The site on this putative nitrogen regulatory protein P-II from Thermotogae poses a mixed chemical problem. Positively charged arginines lie beside small nonpolar residues and exposed backbone, so a binder must accommodate charge, cover greasy surface and supply hydrogen bonds in one patch.

Target sequence: MSDVCAIIAIVERGRAEEIVKAARAAGARGATVSFGRGTSDNEIKKFLHINVESSKEIILILTKRSDLDGIFQAVVDSGKLEEEGKGIAFVLDVPKMVGRL

Starting nanobody: DVQLVESGGGLVQPGGSLRLSCAASGDTSRIEEVGWYRQAPGKQRELVATISSGGSTNYADSVKGRFTISRDNAKNTVYLQMNSLRPEDTAVYYCNAMSRVSPFTTQFYWGQGTLVTVSS

Numbering runs sequentially along each chain, with no antibody scheme. Nothing here is measured in a lab: every structure and outcome is a computed prediction. All mutations are in the binder, and each design is compared with the reference, the best design so far.

## Design 1

In the binder's CDR3 loop, Thr105 hydrogen-bonds to and rests against target Thr32. Phe108 covers target Val20, Arg24, Ala28, Arg29 and Gly30, and pairs its backbone with Arg29. Is binding up, down or flat after T105L and F108V?

Prediction: Sharply down. No reliable pose emerges. Leucine lacks the hydroxyl and valine is much smaller than the ring, so either could contribute.

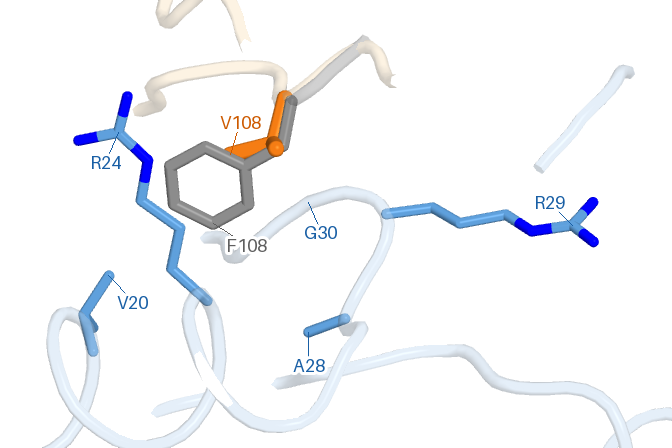
F108V overlaid on the reference pose near Val20 and Arg24, with the old side chain gray, the new orange and target residues blue. In every panel, a dashed line is a polar contact in that particular model; only those that persist from model to model count as bonds in the text.

## Design 2

Binder Gln107 hydrogen-bonds to the backbone of target Arg29 and Leu101. Which way does affinity move when Q107R joins T105N and F108L?

Prediction: Steeply downward. The placement becomes uncertain. Leucine is greasy but lacks a flat aromatic face, one possible cause among these mutations.

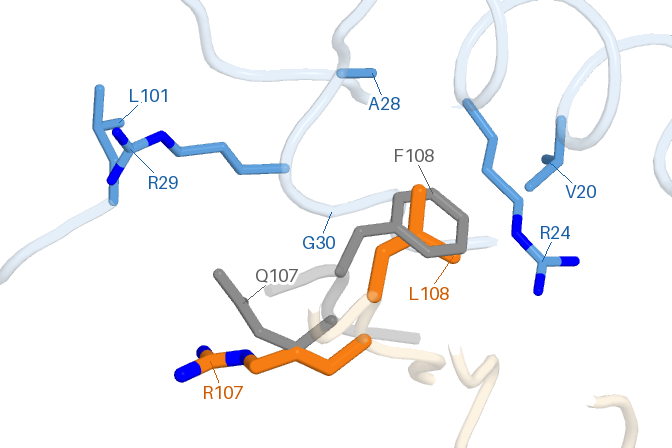
F108L and Q107R near target Val20, Arg24, Arg29 and Leu101.

## Design 3

Glu33, in CDR1, forms a salt bridge with target Arg24, while binder Thr106 pairs backbones with target Ala31. What is the net effect of E33K, T106M and F108L?

Prediction: A large loss, with no dependable complex. Lysine may repel Arg24, although the ring at 108 is also missing.

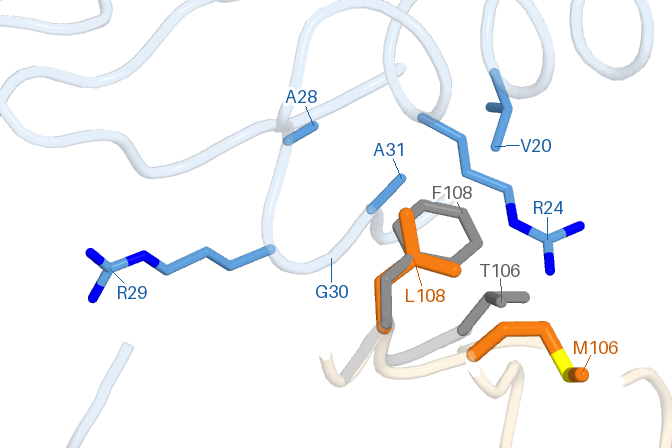
F108L and T106M overlaid on the reference pose near target Val20, Arg24 and Ala31.

## Design 4

CDR3's Ala97 only grazes target Arg24, which Phe108 lies against. Are A97P and F108Y beneficial?

Prediction: No, strongly detrimental. The binder finds no convincing position. Proline may distort the loop's base, or tyrosine's hydroxyl may fit poorly.

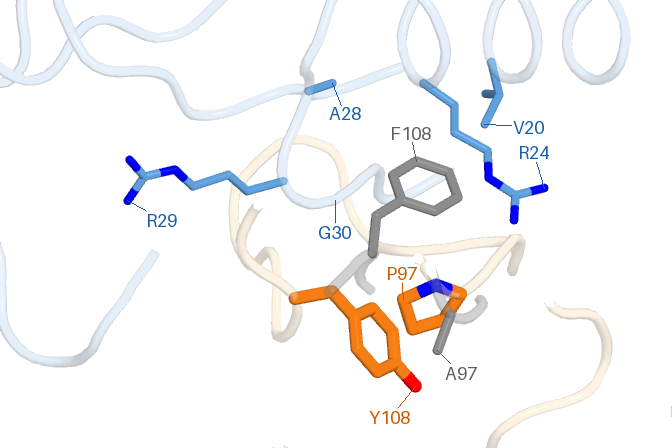
F108Y and A97P overlaid on the reference pose near target Val20, Arg24 and Arg29.

## Design 5

T106I alters the residue paired with target Ala31, and F108K replaces the ring over target Val20 and Arg24. Up, down or flat?

Prediction: Far down, without a trustworthy pose. Lysine plausibly suits this spot badly, bringing positive charge between target arginines.

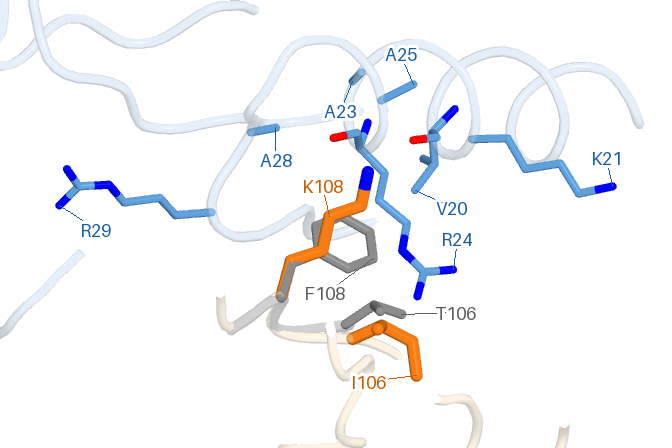
F108K and T106I overlaid on the reference pose near target Val20, Arg24 and Arg29.

## Design 6

CDR3's Phe104 pairs backbones with target Val33, and Gln107 bonds to the target's Arg29 and Leu101 backbone. Where does affinity go with F104T and Q107R?

Prediction: Upward, so both mutations enter the reference. Thr104 keeps the backbone bond, and threonine's liking for extended strands may help. Arg107 retains the Leu101 bond but loses the one to Arg29 and approaches positively charged target Arg100, so the contacts do not explain the gain.

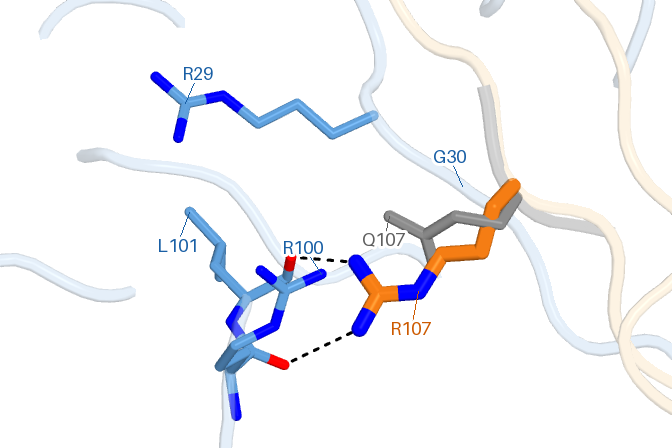
Q107R beside target Arg29, Gly30, Arg100 and Leu101.

## Design 7

CDR3's Met98 brushes target Arg24, while Arg107 bonds to target Leu101 near Arg100. What is the net effect of M98V and R107W?

Prediction: A large loss. Yet Val98 packs against Arg24, Trp107 rests on Leu101, and framework Trp110 gains a bond to target Ala28's backbone. Trading a polar bond for bulk may be costly, but these contacts offer no clear explanation.

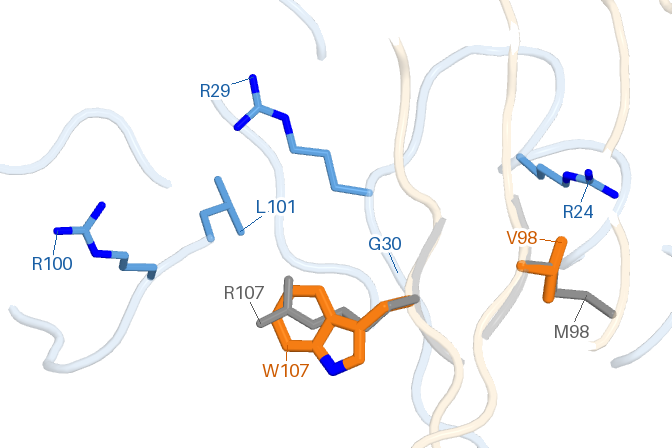
R107W and M98V near target Arg24, Arg100 and Leu101.

## Design 8

CDR1's Gly35 scarcely meets target Arg24, Arg107 sits near target Arg100, and Phe108 covers the Val20 patch. Do G35Q, R107E and F108E help?

Prediction: No, they hurt badly, leaving no reliable pose. Acids might seem suited to arginines, but glutamate probably cannot replace nonpolar packing, and Gln35 may add crowding.

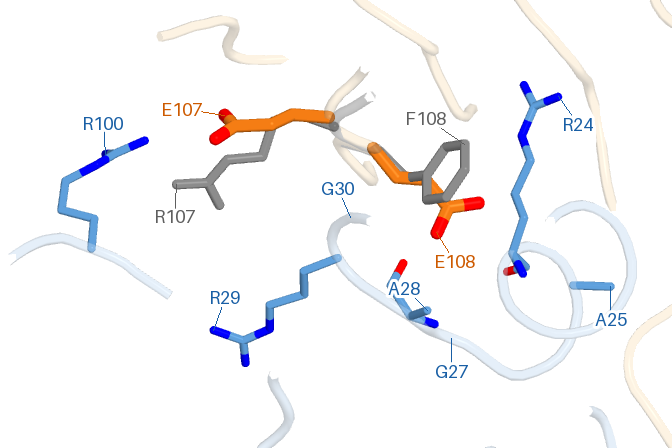
F108E and R107E overlaid on the reference pose near target Arg24, Arg29 and Arg100.

## Design 9

CDR3's Ser99 has no lasting target contact, and Thr106 holds target Ala31 through its backbone. Up, down or flat after S99Y and T106I?

Prediction: Up, and both mutations are carried forward. Ile106 keeps the backbone bond and adds packing against Ala31, which may help. Tyr99 stays off the target, though it could influence the loop's shape.

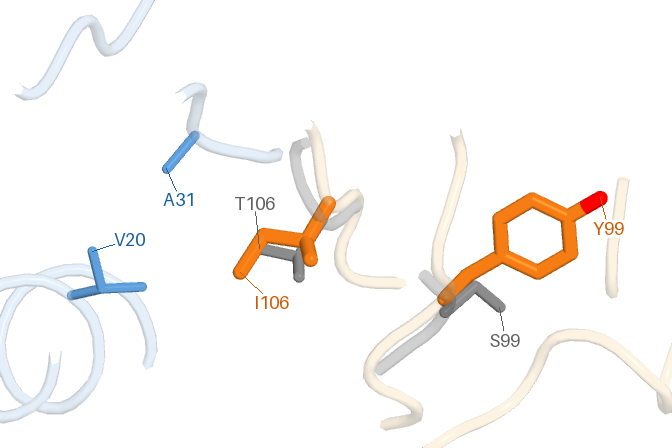
T106I and S99Y near target Val20 and Ala31.

## Design 10

CDR1's Val34 lies at the fringe of target Arg24, and Ile106 packs against target Ala31. Which way does affinity move with V34D and I106V?

Prediction: It stays about level, and the reference stands. Asp34 remains peripheral. Val106 loses the packing but keeps the backbone bond, suggesting that a smaller branched, nonpolar residue can serve.

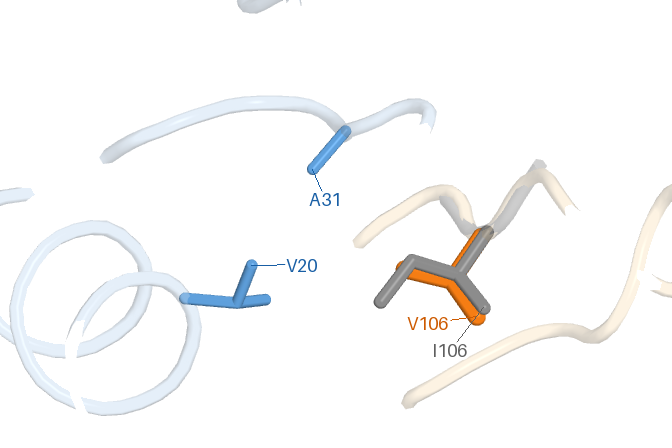
I106V beside target Val20 and Ala31.

## Design 11

Thr105 hydrogen-bonds to target Thr32, next to Ile106 on target Ala31. What is the net effect of T105N and I106T?

Prediction: A loss. Asn105 makes only glancing contact, Thr106 keeps just its backbone bond, and binder Arg107 loses a bond that the reference makes to target Arg100's backbone. A looser fit along this stretch is the likely cause.

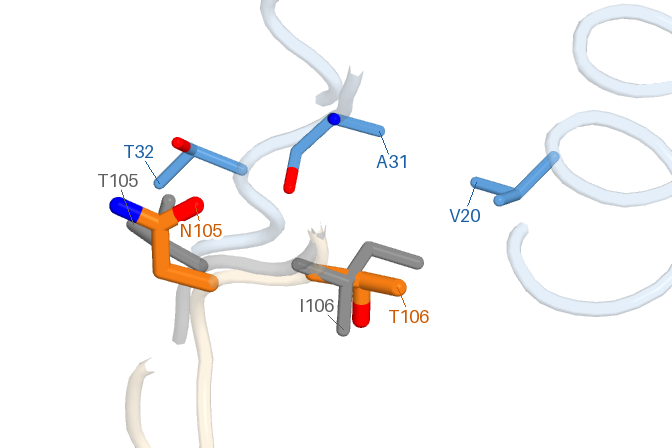
I106T and T105N near target Val20, Ala31 and Thr32.

## Design 12

CDR1's Thr28 makes no steady contact, Met98 skims target Arg24, and Thr105 bonds to target Thr32. Are T28I, M98A and T105Y beneficial?

Prediction: No, they are roughly neutral and are not kept. Ile28 and Ala98 contribute little contact. Tyr105 spreads over target Gly30, Ala31 and Thr32, perhaps compensating for the lost hydrogen bond.

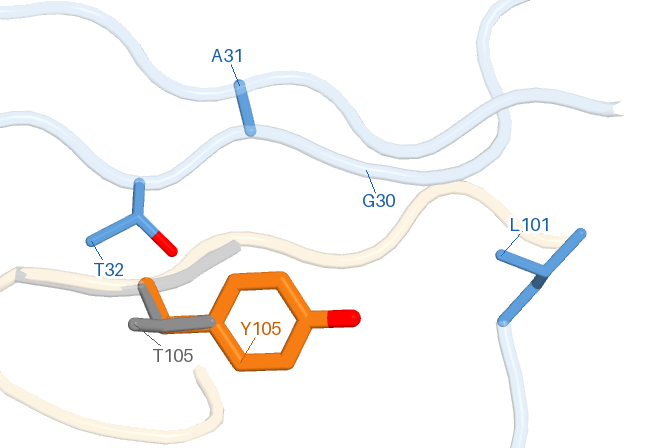
T105Y beside target Gly30, Ala31, Thr32 and Leu101.

## Design 13

Ile106 lies on target Ala31, and Phe108 on target Val20, Arg24, Arg29 and Gly30. Up, down or flat after I106T and F108A?

Prediction: Sharply down, with no credible placement. Earlier designs hold their pose with Thr106, so removing the ring is the likelier cause.

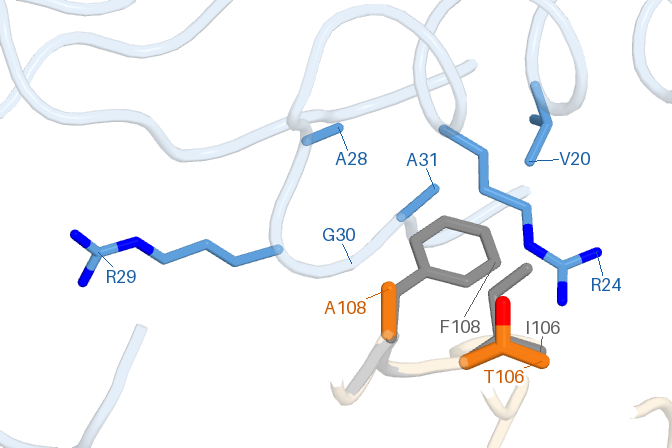
F108A and I106T overlaid on the reference pose near target Val20, Arg24 and Ala31.

## Design 14

T105L replaces the hydroxyl bonded to target Thr32, and I106K replaces the side chain against target Ala31. Where does affinity go?

Prediction: Far downward. Leu105 packs against Thr32 and Lys106 keeps the backbone bond, but the Ala31 packing and Arg107's bond to target Arg100 disappear. A charge beside nonpolar surface may be the main cost, though neither mutation is isolated.

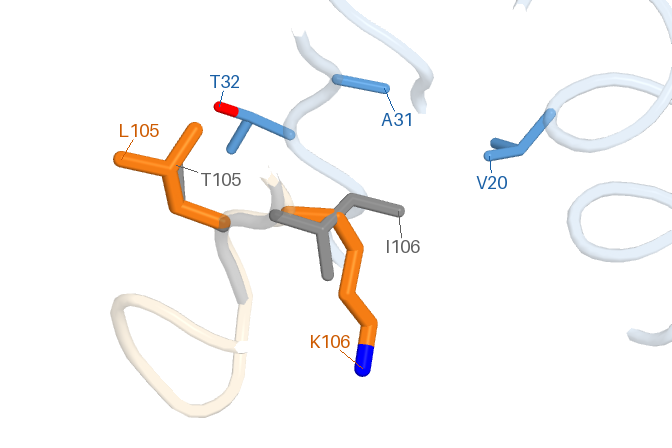
I106K and T105L near target Val20, Ala31 and Thr32.

## Design 15

Val34 and Met98 both skirt target Arg24, while Thr105 bonds to target Thr32. What is the net effect of V34M, M98A and T105Y?

Prediction: A gain, and all three join the reference. Tyr105 rests on target Ala31. Binder Trp110 gains packing on target Gly27 and a bond to Ala28's backbone, while Arg107 loses its Arg100 bond. Design 12 shares M98A and T105Y, so adding Met34 or retaining Thr28 appears to matter. Met34 hardly reaches the target, suggesting an indirect effect.

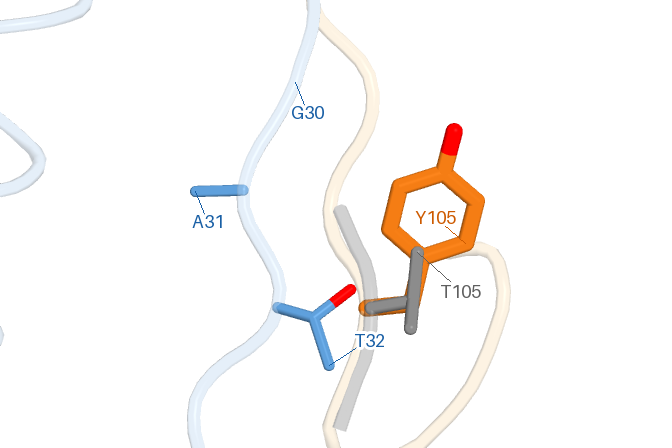
T105Y beside target Gly30, Ala31 and Thr32.

## Design 16

Ile106 pairs backbones with target Ala31, and Phe108 spans the patch from target Val20 to Gly30. Do I106V and F108N help?

Prediction: No, they are very harmful, and the pose becomes unreliable. Valine is tolerated in design 10, which points toward small, polar asparagine as a poor substitute for the ring.

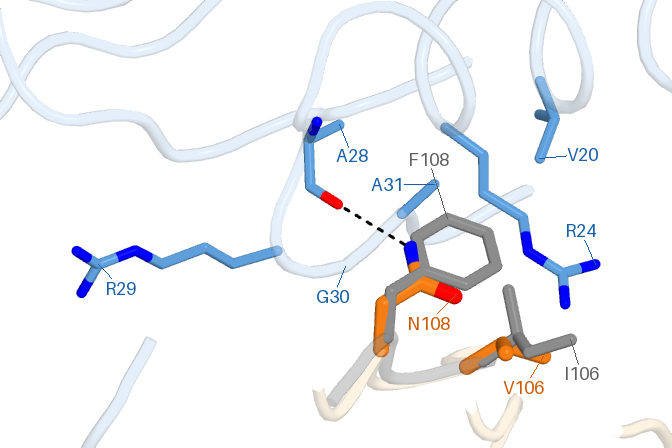
F108N and I106V overlaid on the reference pose near target Val20, Arg24 and Ala31.

## Design 17

Glu33 forms its salt bridge with target Arg24, and Ile106 adjoins target Ala31. Up, down or flat after E33Y and I106Y?

Prediction: Far down, with no dependable arrangement. Tyr33 cannot supply the negative charge, and Tyr106 may be too bulky.

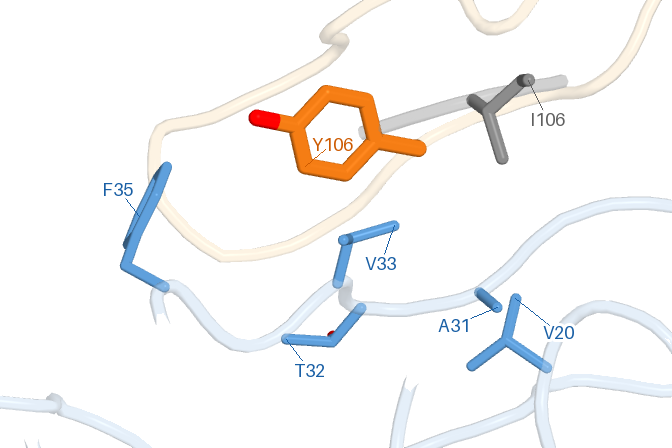
I106Y near target Val20, Ala31, Val33 and Phe35.

## Design 18

Glu33 pairs with target Arg24, Arg107 lies near target Arg100, and CDR3's Tyr109 grazes that same arginine. Which way does affinity move with E33Q, R107V and Y109F?

Prediction: Steeply downward, again without a secure pose. Glutamine preserves size but removes charge, implicating the salt bridge, although the other mutations may share responsibility.

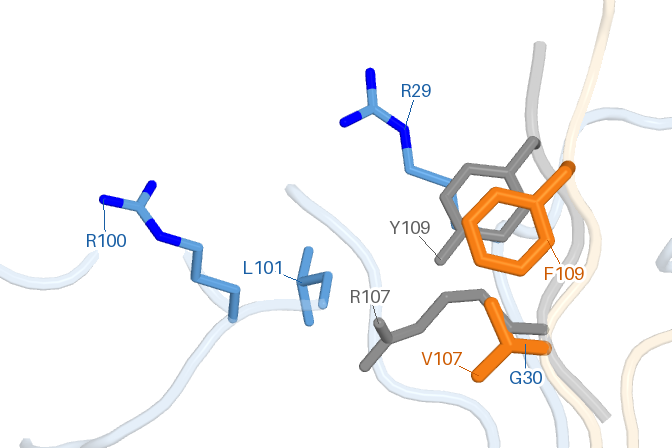
R107V and Y109F near target Arg29, Arg100 and Leu101.

## What the target asks for

Design 15 is the best overall, carrying V34M, M98A, S99Y, F104T, T105Y, T106I and Q107R. It has a confidently modelled interface and is predicted to bind far better than the start.

Final sequence: DVQLVESGGGLVQPGGSLRLSCAASGDTSRIEEMGWYRQAPGKQRELVATISSGGSTNYADSVKGRFTISRDNAKNTVYLQMNSLRPEDTAVYYCNAAYRVSPTYIRFYWGQGTLVTVSS

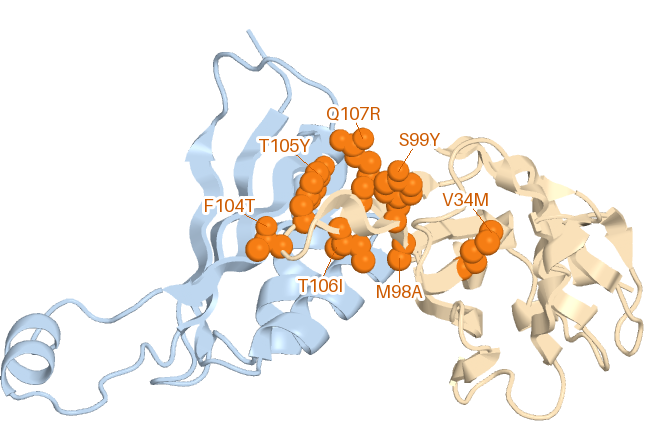
The final complex, with target pale blue, binder pale orange and mutated side chains as orange spheres.

The predictions favor an extended CDR3 whose positions 104, 106 and 108 pair backbones with target Val33, Ala31 and Arg29. They favor phenylalanine at 108 and glutamate at 33, facing target Arg24. Every design replacing either loses its reliable pose, though always alongside other mutations.

Binder Tyr37 and Asn96 also hydrogen-bond to Arg24, Asp1 forms a salt bridge with target Arg100, and Trp110 meets target Gly27 and Ala28. These binder positions remain untested.

Elsewhere, the predictions favor threonine at 104, threonine or tyrosine at 105, branched nonpolar isoleucine or valine at 106, and a long polar side chain at 107. They argue against lysine or a large ring at 106, hydrophobic replacements at 107, and giving up either the acid at 33 or the phenyl ring at 108.